# Nanobody variants against a Spongiibacteraceae GIY-YIG nuclease family protein

Target sequence: MTTDTRPWWVYVLLCRDGRTYTGMALNVEARYEAHLSGRGSLFTRINKPVCIVGARQFNTRTEAHREELALKKAGRYWVRRWCRTNPYTQLSSS

Starting nanobody (VHH), numbered sequentially like the target: QVQLQESGGGLVQAGGSLRLSCAASGRTDILHVMGWFRQAPGKEREFVAAILWFTDVTKYVDSVKGRFTISRDNSKNTVYLEMNSLKPEDTAVYYCGAGRPIPSPGKIKVSYAYWGQGTQVTVSS

Folding the sequences together gives this model.
Amino acid sequence: MTTDTRPWWVYVLLCRDGRTYTGMALNVEARYEAHLSGRGSLFTRINKPVCIVGARQFNTRTEAHREELALKKAGRYWVRRWCRTNPYTQLSSS
Amino acid sequence: QVQLQESGGGLVQAGGSLRLSCAASGRTDILHVMGWFRQAPGKEREFVAAILWFTDVTKYVDSVKGRFTISRDNSKNTVYLEMNSLKPEDTAVYYCGAGRPIPSPGKIKVSYAYWGQGTQVTVSS
């Protein structure tokens, strides 16, 4: 059975109230821009994202989806740990 | 409101070490980033180091990389600056700052809304 092998990403956004949002995308940067402009999801429209705190690329859509589901079920500690091992965005010096 | 209290400053000879501490109290649940800044006499306050509380991602000004280390103790709402191989040009009042990331594309930008009173670090030759 042929599976979707495009470079799917799982990503985590830190939002204004300190909660996180987990999603999937082929292009994390484009998806983040959609969230910033209010075109991403209801959750991030109400609770605007401030940065991408973690992201990881997967070989298949099925693998990415499995990881996305696991992160959505995980508690805050595990999500934080996942983001520390899969860093994405750097702090500005100013 | 948040209160920040620095400590650990002092006089040290070049090549020496100091550890600065910044304890946060009050409504610390609204803080996401803590950092260190310094101001030498007659100069503007400059960025030294910062840490994002959620992931422990850090940033340093180039002049202190490899010599200074920022870290934190979540159980005490405290951030530290370990300063090694100190030079006379590190002499300054060091300030602890705290705030929140600003929604933005690219790098994480920070709005520092809270500041400590500062602690003097003097490095003699």
């Amino acid at each position: 059975m042929t599976t979707d092998t495009r470079p799917w990403w799982v990503y985590v956004l830190l939002c204004r109230d300190g909660r996180t949002y987990t999603g999937m995308a082929l292009n994390v940067e484009a998806r983040y821009e959609a969230h910033l402009s209010g075109r991403g999801s209801l959750f991030t429209r109400i609770n605007k994202p401030v940065c991408i705190v973690g992201a990881r690329q997967f070989n298949t859509r099925t693998e990415a989806h499995r990881e996305e589901l696991a992160l959505k079920k995980a508690g805050r500690y595990w999500v934080r740990r996942w983001c520390r091992t899969n860093p994405y965005t750097q702090l500005s010096s100013s | 409101q948040v209160q920040l209290q620095e400590s650990g400053g002092g006089l040290v000879q070049a090549g020496g070490s100091l550890r600065l501490s910044c304890a946060a109290s009050g409504r610390t649940d609204i803080l996401h980033v803590m950092g260190w800044f310094r101001q030498a006499p007659g100069k503007e306050r400059e960025f030294v180091a910062a840490i994002l509380w959620f992931t422990d991602v850090t940033k340093y000004v180039d002049s202190v990389k490899g010599r200074f280390t920022i870290s934190r103790d979540n159980s005490k709402n405290t951030v530290y600056l370990e300063m090694n191989s100190l030079k006379p040009e590190d002499t300054a009042v060091y300030y602890c700052g705290a705030g929140r990331p600003i929604p933005s594309p690219g790098k994480i930008k920070v709005s520092y809304a809270y500041w400590g009173q500062g602690t003097q670090v003097t490095v003699s030759s």

All structures and binding effects described here come from computation, and none was measured.

## P101->N/I108->L

With P101->N/I108->L, both in CDR3, predicted binding was much weaker than for the starting design. Binder P101 had packed against target V50, while I108 had lain on target C51, T89, Q90 and L91 and formed backbone hydrogen bonds with Q90 and S92. The variant could not be placed reliably on the target. Trading a rigid, nonpolar proline for asparagine may have loosened the loop, though the two replacements could not be judged separately.

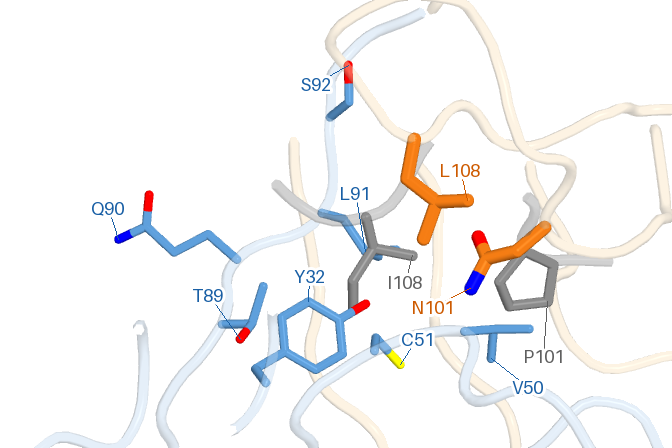
P101->N/I108->L is laid onto the earlier design's pose near target V50, C51 and T89 to S92, with old side chains gray, new ones orange and target residues blue. In every panel, a dashed line is a polar contact in that particular model; a bond that most other predictions lack is treated as absent in the text.

## D56->W/K59->L

The predicted effect of the CDR2 pair D56->W/K59->L was negative. In the starting design, D56 formed a salt bridge with target R84, and K59 rested against target L91 and S93. No dependable binding geometry emerged for the variant. Tryptophan cannot balance an arginine's charge, and leucine lacks lysine's reach, so either might have contributed.

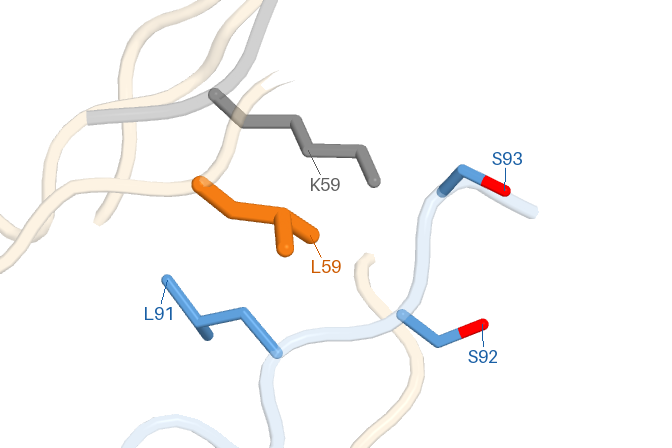
K59->L is shown with target L91, S92 and S93.

## H32->Q/D56->E

Computed binding went up with H32->Q/D56->E, and this variant became the current lead. In CDR1, H32 had only grazed target R16 and G18, whereas Q32 packed on target L14 and hydrogen-bonded to the backbone of C15 and R16. Glutamine's flexible amide seemed well suited to reaching those main-chain groups. In CDR2, the longer E56 preserved the salt bridge with target R84. Nearby, binder F54 picked up target V79, and binder T55 lost its packing on C83.

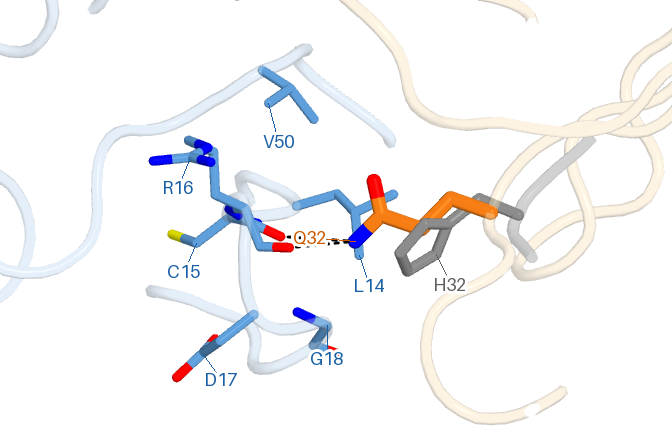
H32->Q is shown with target L14, C15, R16 and G18.

## Q32->H/I108->L

Q32->H/I108->L was computed to be unfavorable relative to the current lead. The restored histidine packed on target L14 and V50 but lacked glutamine's hydrogen bonds to the target backbone. Binder L108 kept contact with target C51 and T89, gave up L91, and made backbone hydrogen bonds with Q90 and S92. Binder E56 added a salt bridge with target R80, while F54 and P103 lost packing on target V79 and V50, respectively. The missing glutamine bonds were a plausible cause within this mixed picture.

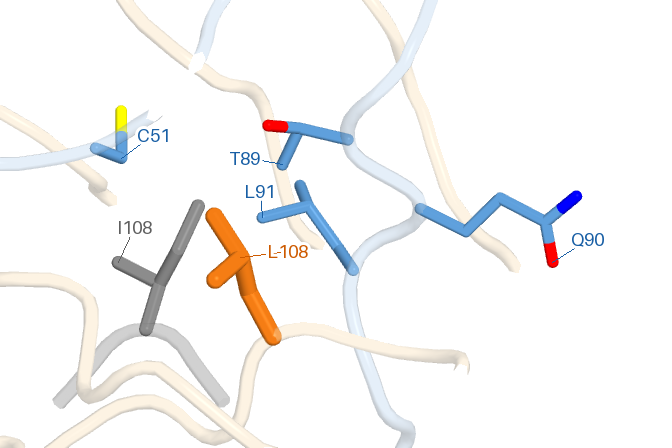
I108->L is shown with target C51, T89, Q90 and L91.

## L52->I/P105->A

For L52->I/P105->A, the predicted effect was strongly negative. Neither original residue made much contact in the current lead: L52 in CDR2 brushed target L14, V53 and L91, and P105 in CDR3 brushed target Y32, E33 and L36. The variant's placement was uncertain, and such light contacts did not explain the drop. Branching closer to the backbone or removing the proline ring may have changed a loop's shape.

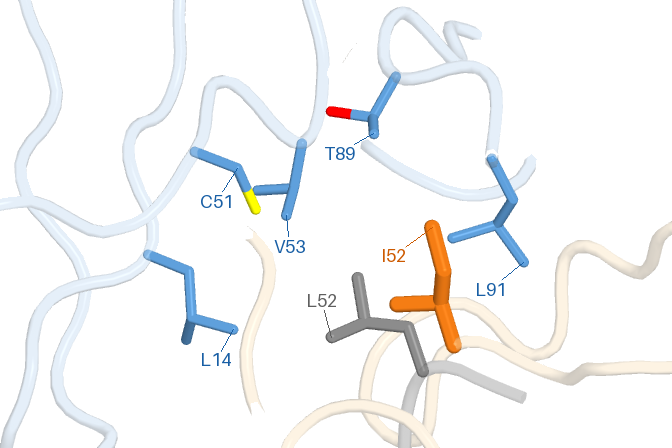
L52->I is shown with target L14, C51, V53, T89 and L91.

## F54->T/V57->T

Computed binding fell sharply with F54->T/V57->T in CDR2. Binder F54 had nestled among target L14, T20, V53, R76, V79, R80 and C83, with its backbone hydrogen-bonded to R80, and V57 had packed on target L91. The variant yielded no trustworthy pose. A small, polar threonine probably could not fill the space that the ring occupied between the target's strands and helix, and the second threonine also made a nonpolar contact site more polar.

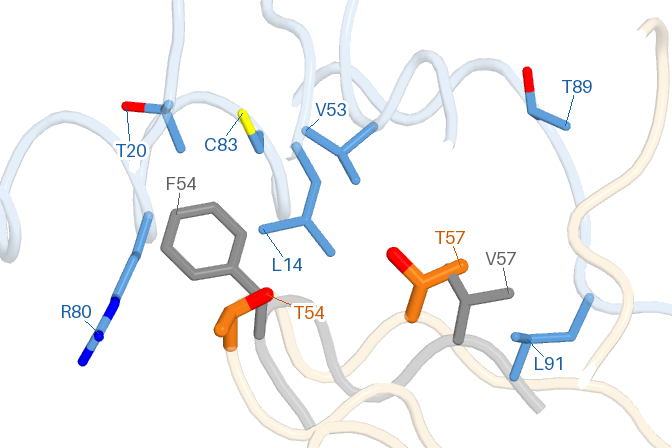
F54->T/V57->T is shown with target L14, T20, V53, R80, C83 and L91.

## T58->A/P103->A

T58->A/P103->A left predicted binding far weaker. In CDR2, T58 had only skimmed target L91, and A58 had no consistent partner. In CDR3, P103 had packed on target V50, which A103 scarcely reached. Binder F54 also lost target V79, and binder V57 lost L91. These were modest losses for so large a decline, which suggested that the original residues also supported the shapes of their loops.

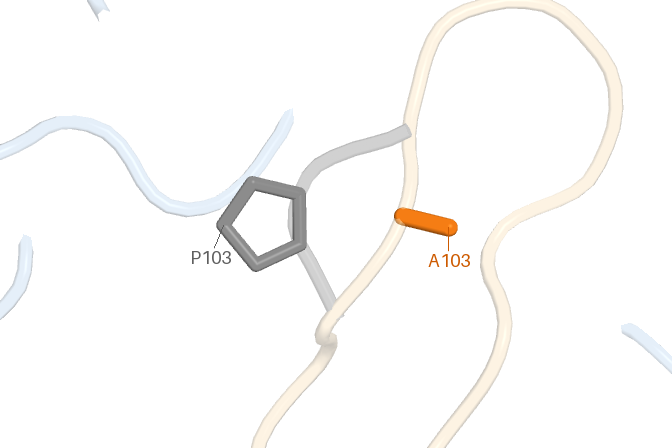
P103->A is shown with the old binder laid onto the new pose and no target residue close enough to draw.

## G106->R/I108->L

The predicted effect of G106->R/I108->L in CDR3 was positive, making it the current lead, with Q32 and E56 retained. Binder G106 had lacked a stable contact, but R106 packed on target Y88 and formed a backbone hydrogen bond with Q90. L108 kept isoleucine's packing on target C51, T89 and L91 and added backbone bonds with Q90 and S92.

The neighboring stretch engaged too: binder S104 paired with the backbone of target V50, and P105 packed on target E29 and Y32. A better-seated CDR3 apparently outweighed the loss of F54's contacts with target V79 and C83 and of V57's with L91. Since L108 had also appeared in two unfavorable variants, its own contribution remained unclear.

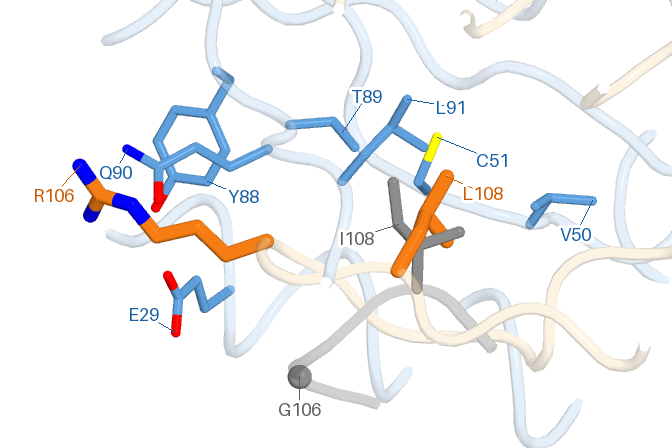
G106->R/I108->L is shown with target E29, V50, C51 and Y88 to L91.

## F54->I/V110->I

F54->I/V110->I was computed to be highly unfavorable. F54 in CDR2 had been packed among target L14, T20, V53, R76 and R80, whereas V110 in CDR3 had merely brushed target S94. The model found no convincing arrangement for the variant. Loss of the ring seemed the likelier cause, since isoleucine is hydrophobic but offers no broad, flat face.

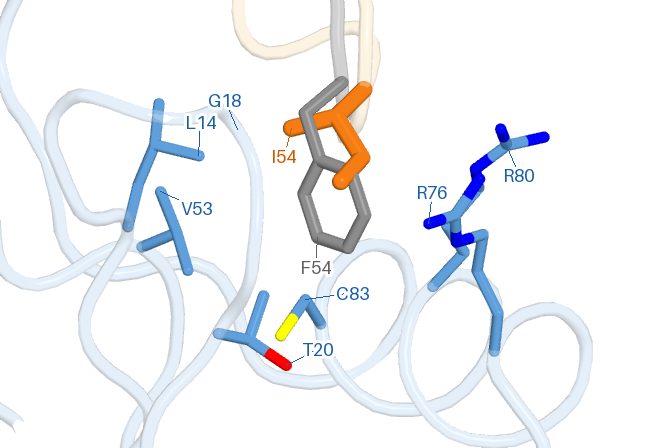
F54->I is shown with target L14, T20, V53, R76, R80 and C83.

## F54->I/E56->D

Predicted binding was weaker with F54->I/E56->D. Binder I54 held on to target L14 and R80 but lost the packing on T20, V53 and R76 and the backbone hydrogen bond to R80. E56 had formed salt bridges with both target R80 and R84, while the shorter D56 hardly reached R84. Binder T55 also lost its backbone bond to R84. Both new side chains kept their general chemical character, so size and shape appeared to matter along this helix.

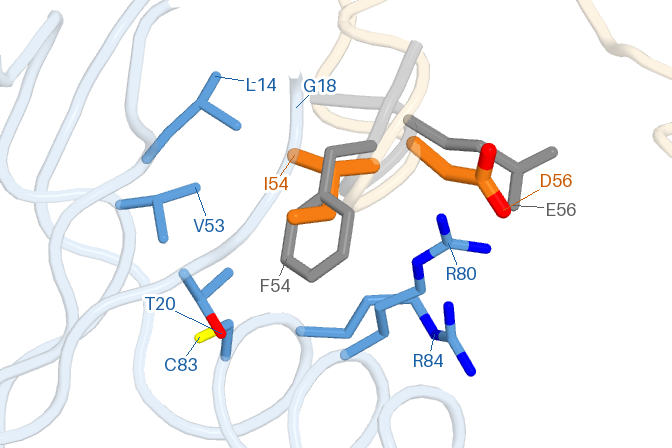
F54->I/E56->D is shown with target L14, T20, V53, R80 and R84.

## P101->I/L108->P

With P101->I/L108->P in CDR3, computed binding went down. Binder I101 packed on target V50 as proline had. P108, however, kept only target T89, losing C51, L91 and the backbone bonds with Q90 and S92. Proline has no amide hydrogen to donate and restricts the chain, which probably disrupted that pairing. Binder Q32 also lost its bond to target C15, and new packing by P103 on target V50 and K107 on Q90 did not compensate.

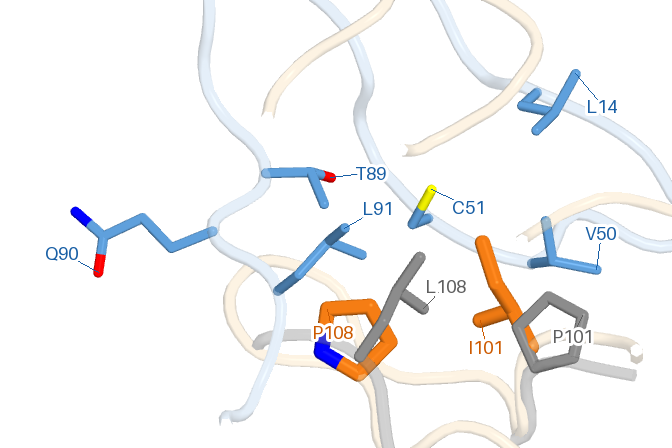
P101->I/L108->P is shown with target V50, C51, T89, Q90 and L91.

## V57->Y/P103->D

V57->Y/P103->D had a large negative predicted effect. Both original residues had made only glancing contacts, and both replacements made more. In CDR2, Y57 hydrogen-bonded to the backbone of target C83 and packed on R84 and P87. In CDR3, D103 formed a salt bridge with target R16 and packed on L36. Despite further gains elsewhere, binder S104 lost its hydrogen bonds with target Y32 and V50. As with alanine at 103, removing the proline may have unsettled CDR3, at a cost that extra contacts could not repay.

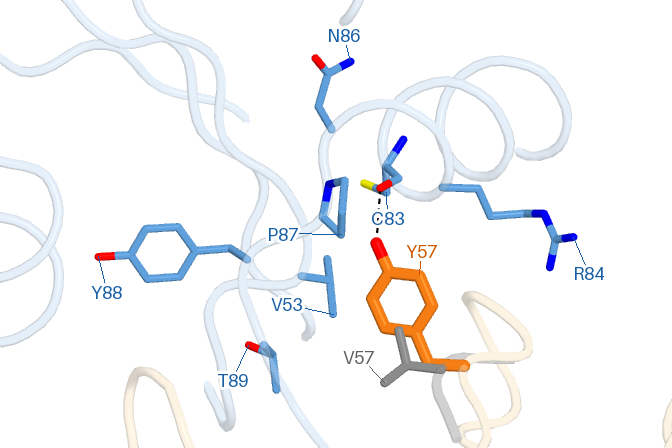
V57->Y is shown with target V53, C83, R84, P87 and T89.

## T55->D/L108->S

T55->D/L108->S was computed to be unfavorable. In CDR2, T55 had packed on target V53 and bonded through its backbone to R84. D55 made only faint contacts and no salt bridge, despite the nearby arginines. In CDR3, S108 retained the backbone bonds with target Q90 and S92 but shed the packing on C51, T89 and L91. Binder P105 lost target I52, although F54 gained C83 and P103 gained L36. The result suggested that backbone pairing at 108 worked best with a sizable nonpolar side chain, though D55 may have shared the cost.

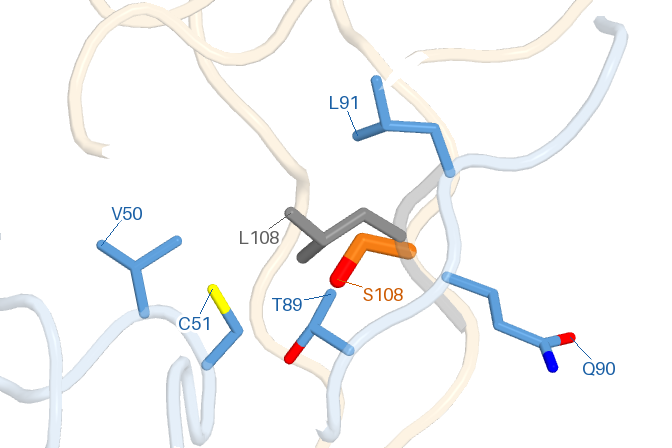
L108->S is shown with target V50, C51, T89, Q90 and L91.

## L52->W/R106->Y

Computed binding dropped steeply with L52->W/R106->Y. In the current lead, binder L52 packed on target L91, and R106 lay against target Y88 while pairing with the backbone of Q90. The variant had no well-defined pose. Tryptophan may have been too bulky beside L91, and tyrosine lacked arginine's charge and flexibility, but neither explanation could be checked against new contacts.

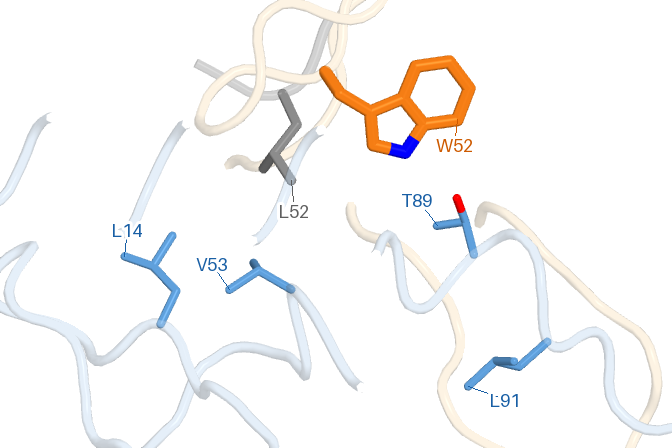
L52->W is shown with target L14, V53, T89 and L91.

## K107->R/S111->T

Predicted binding was stronger with the CDR3 pair K107->R/S111->T, which was carried forward as the current lead. Binder R107 only brushed target Q90, just as lysine had, and neither serine nor threonine at 111 touched the target consistently. The contacts at these positions did not explain the gain. Both replacements were conservative and might have subtly favored the loop's bound shape.

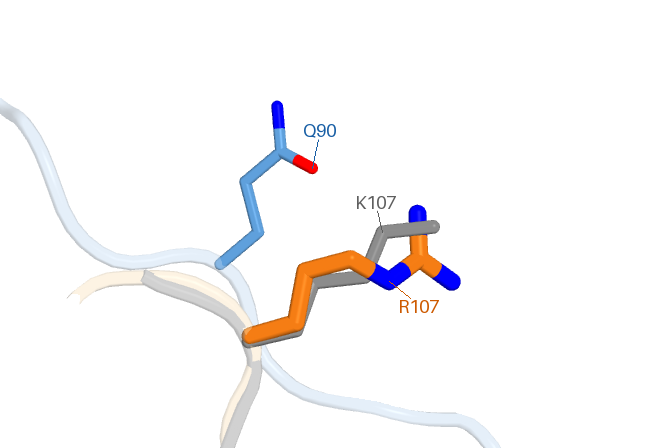
K107->R is shown with target Q90.

## E56->W/T58->L

For E56->W/T58->L in CDR2, computed binding went down by a wide margin. Binder W56 still packed on target R84 but could not reproduce glutamate's salt bridges with R80 and R84. L58 lost threonine's light touch on target L91, and binder V33 lost its packing there too. Together with the earlier tryptophan variant at 56, this suggested that bulk was no substitute for negative charge.

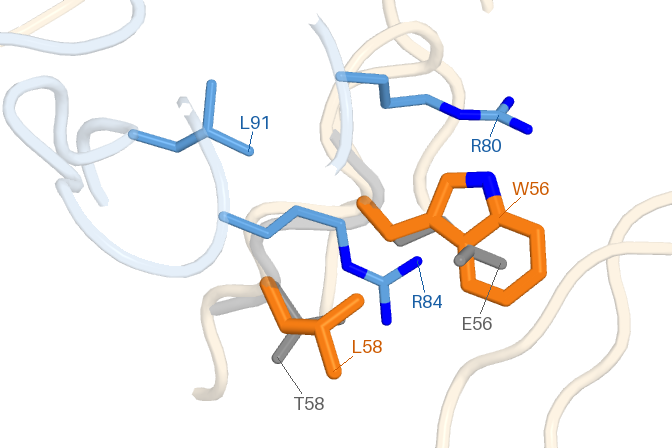
E56->W/T58->L is shown with target R80, R84 and L91.

## F54->I/E56->D on the R107/T111 background

Applied to the current lead, F54->I/E56->D made predicted binding much weaker. Binder I54 again packed only on target L14 and R80, giving up T20, V53, R76, C83 and the backbone bond to R80. This time D56 kept a salt bridge with target R84, but it lacked glutamate's bridge to R80 and its packing on R84. The repeated decline supported keeping the ring and the longer acid together, without separating their contributions.

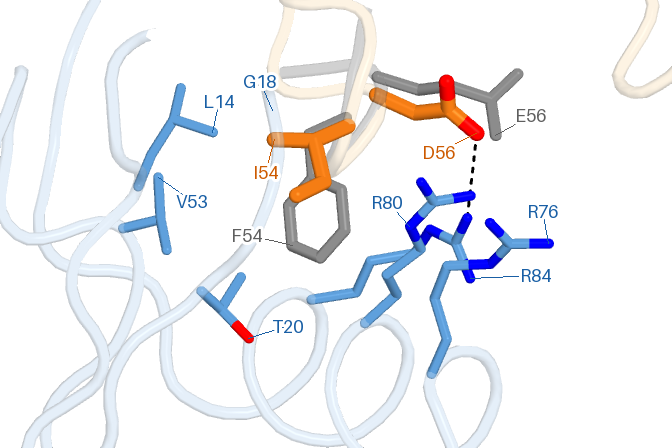
F54->I/E56->D is shown with target L14, T20, V53, R76, R80 and R84.

## The final design and what the predictions favored

The best design carried H32->Q/D56->E/G106->R/K107->R/I108->L/S111->T. Its predicted binding was much stronger than that of the starting nanobody, and its interface was modelled with confidence.

Final sequence: QVQLQESGGGLVQAGGSLRLSCAASGRTDILQVMGWFRQAPGKEREFVAAILWFTEVTKYVDSVKGRFTISRDNSKNTVYLEMNSLKPEDTAVYYCGAGRPIPSPRRLKVTYAYWGQGTQVTVSS

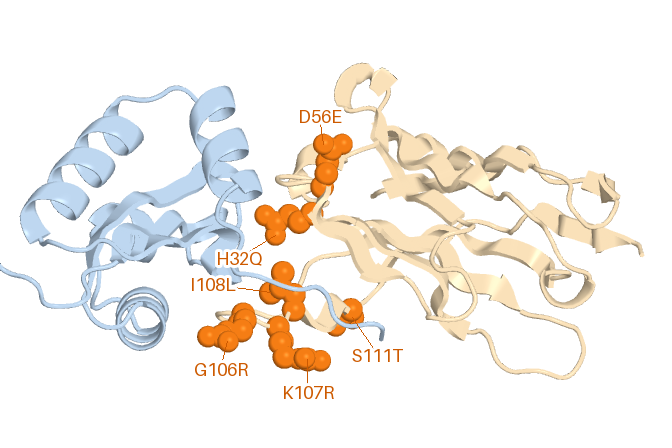
The whole final complex is shown with the target pale blue, the binder pale orange and side chains that differ from the start as orange spheres.

Because replacements came in pairs, preferences at single positions remained inferences. In CDR2, the predictions favored an aromatic ring at 54, filling the space among target L14, T20, V53, R76, R80 and C83, and a glutamate at 56, long enough to reach both R80 and R84. Binder T55 sat between them, while V33, L52 and K59 covered target L91. In CDR1, glutamine at 32 was favored, apparently for its bonds to the backbone of target C15 and R16.

In CDR3, the predictions favored backbone pairing, with binder S104 and P105 meeting target V50 and I52, and R106 and L108 meeting target Q90 and S92. Arginine suited position 106, where in the final model it packed on and hydrogen-bonded to target Y88 and formed a salt bridge with E29. Position 108 appeared to need a branched, nonpolar side chain over target C51, T89 and L91.

The predictions argued against smaller residues at binder position 54, tryptophan at 52 or 56, and proline or serine at 108. They also favored keeping the prolines at 101, 103 and 105, since every variant that removed one had weaker predicted binding, even when it added contacts.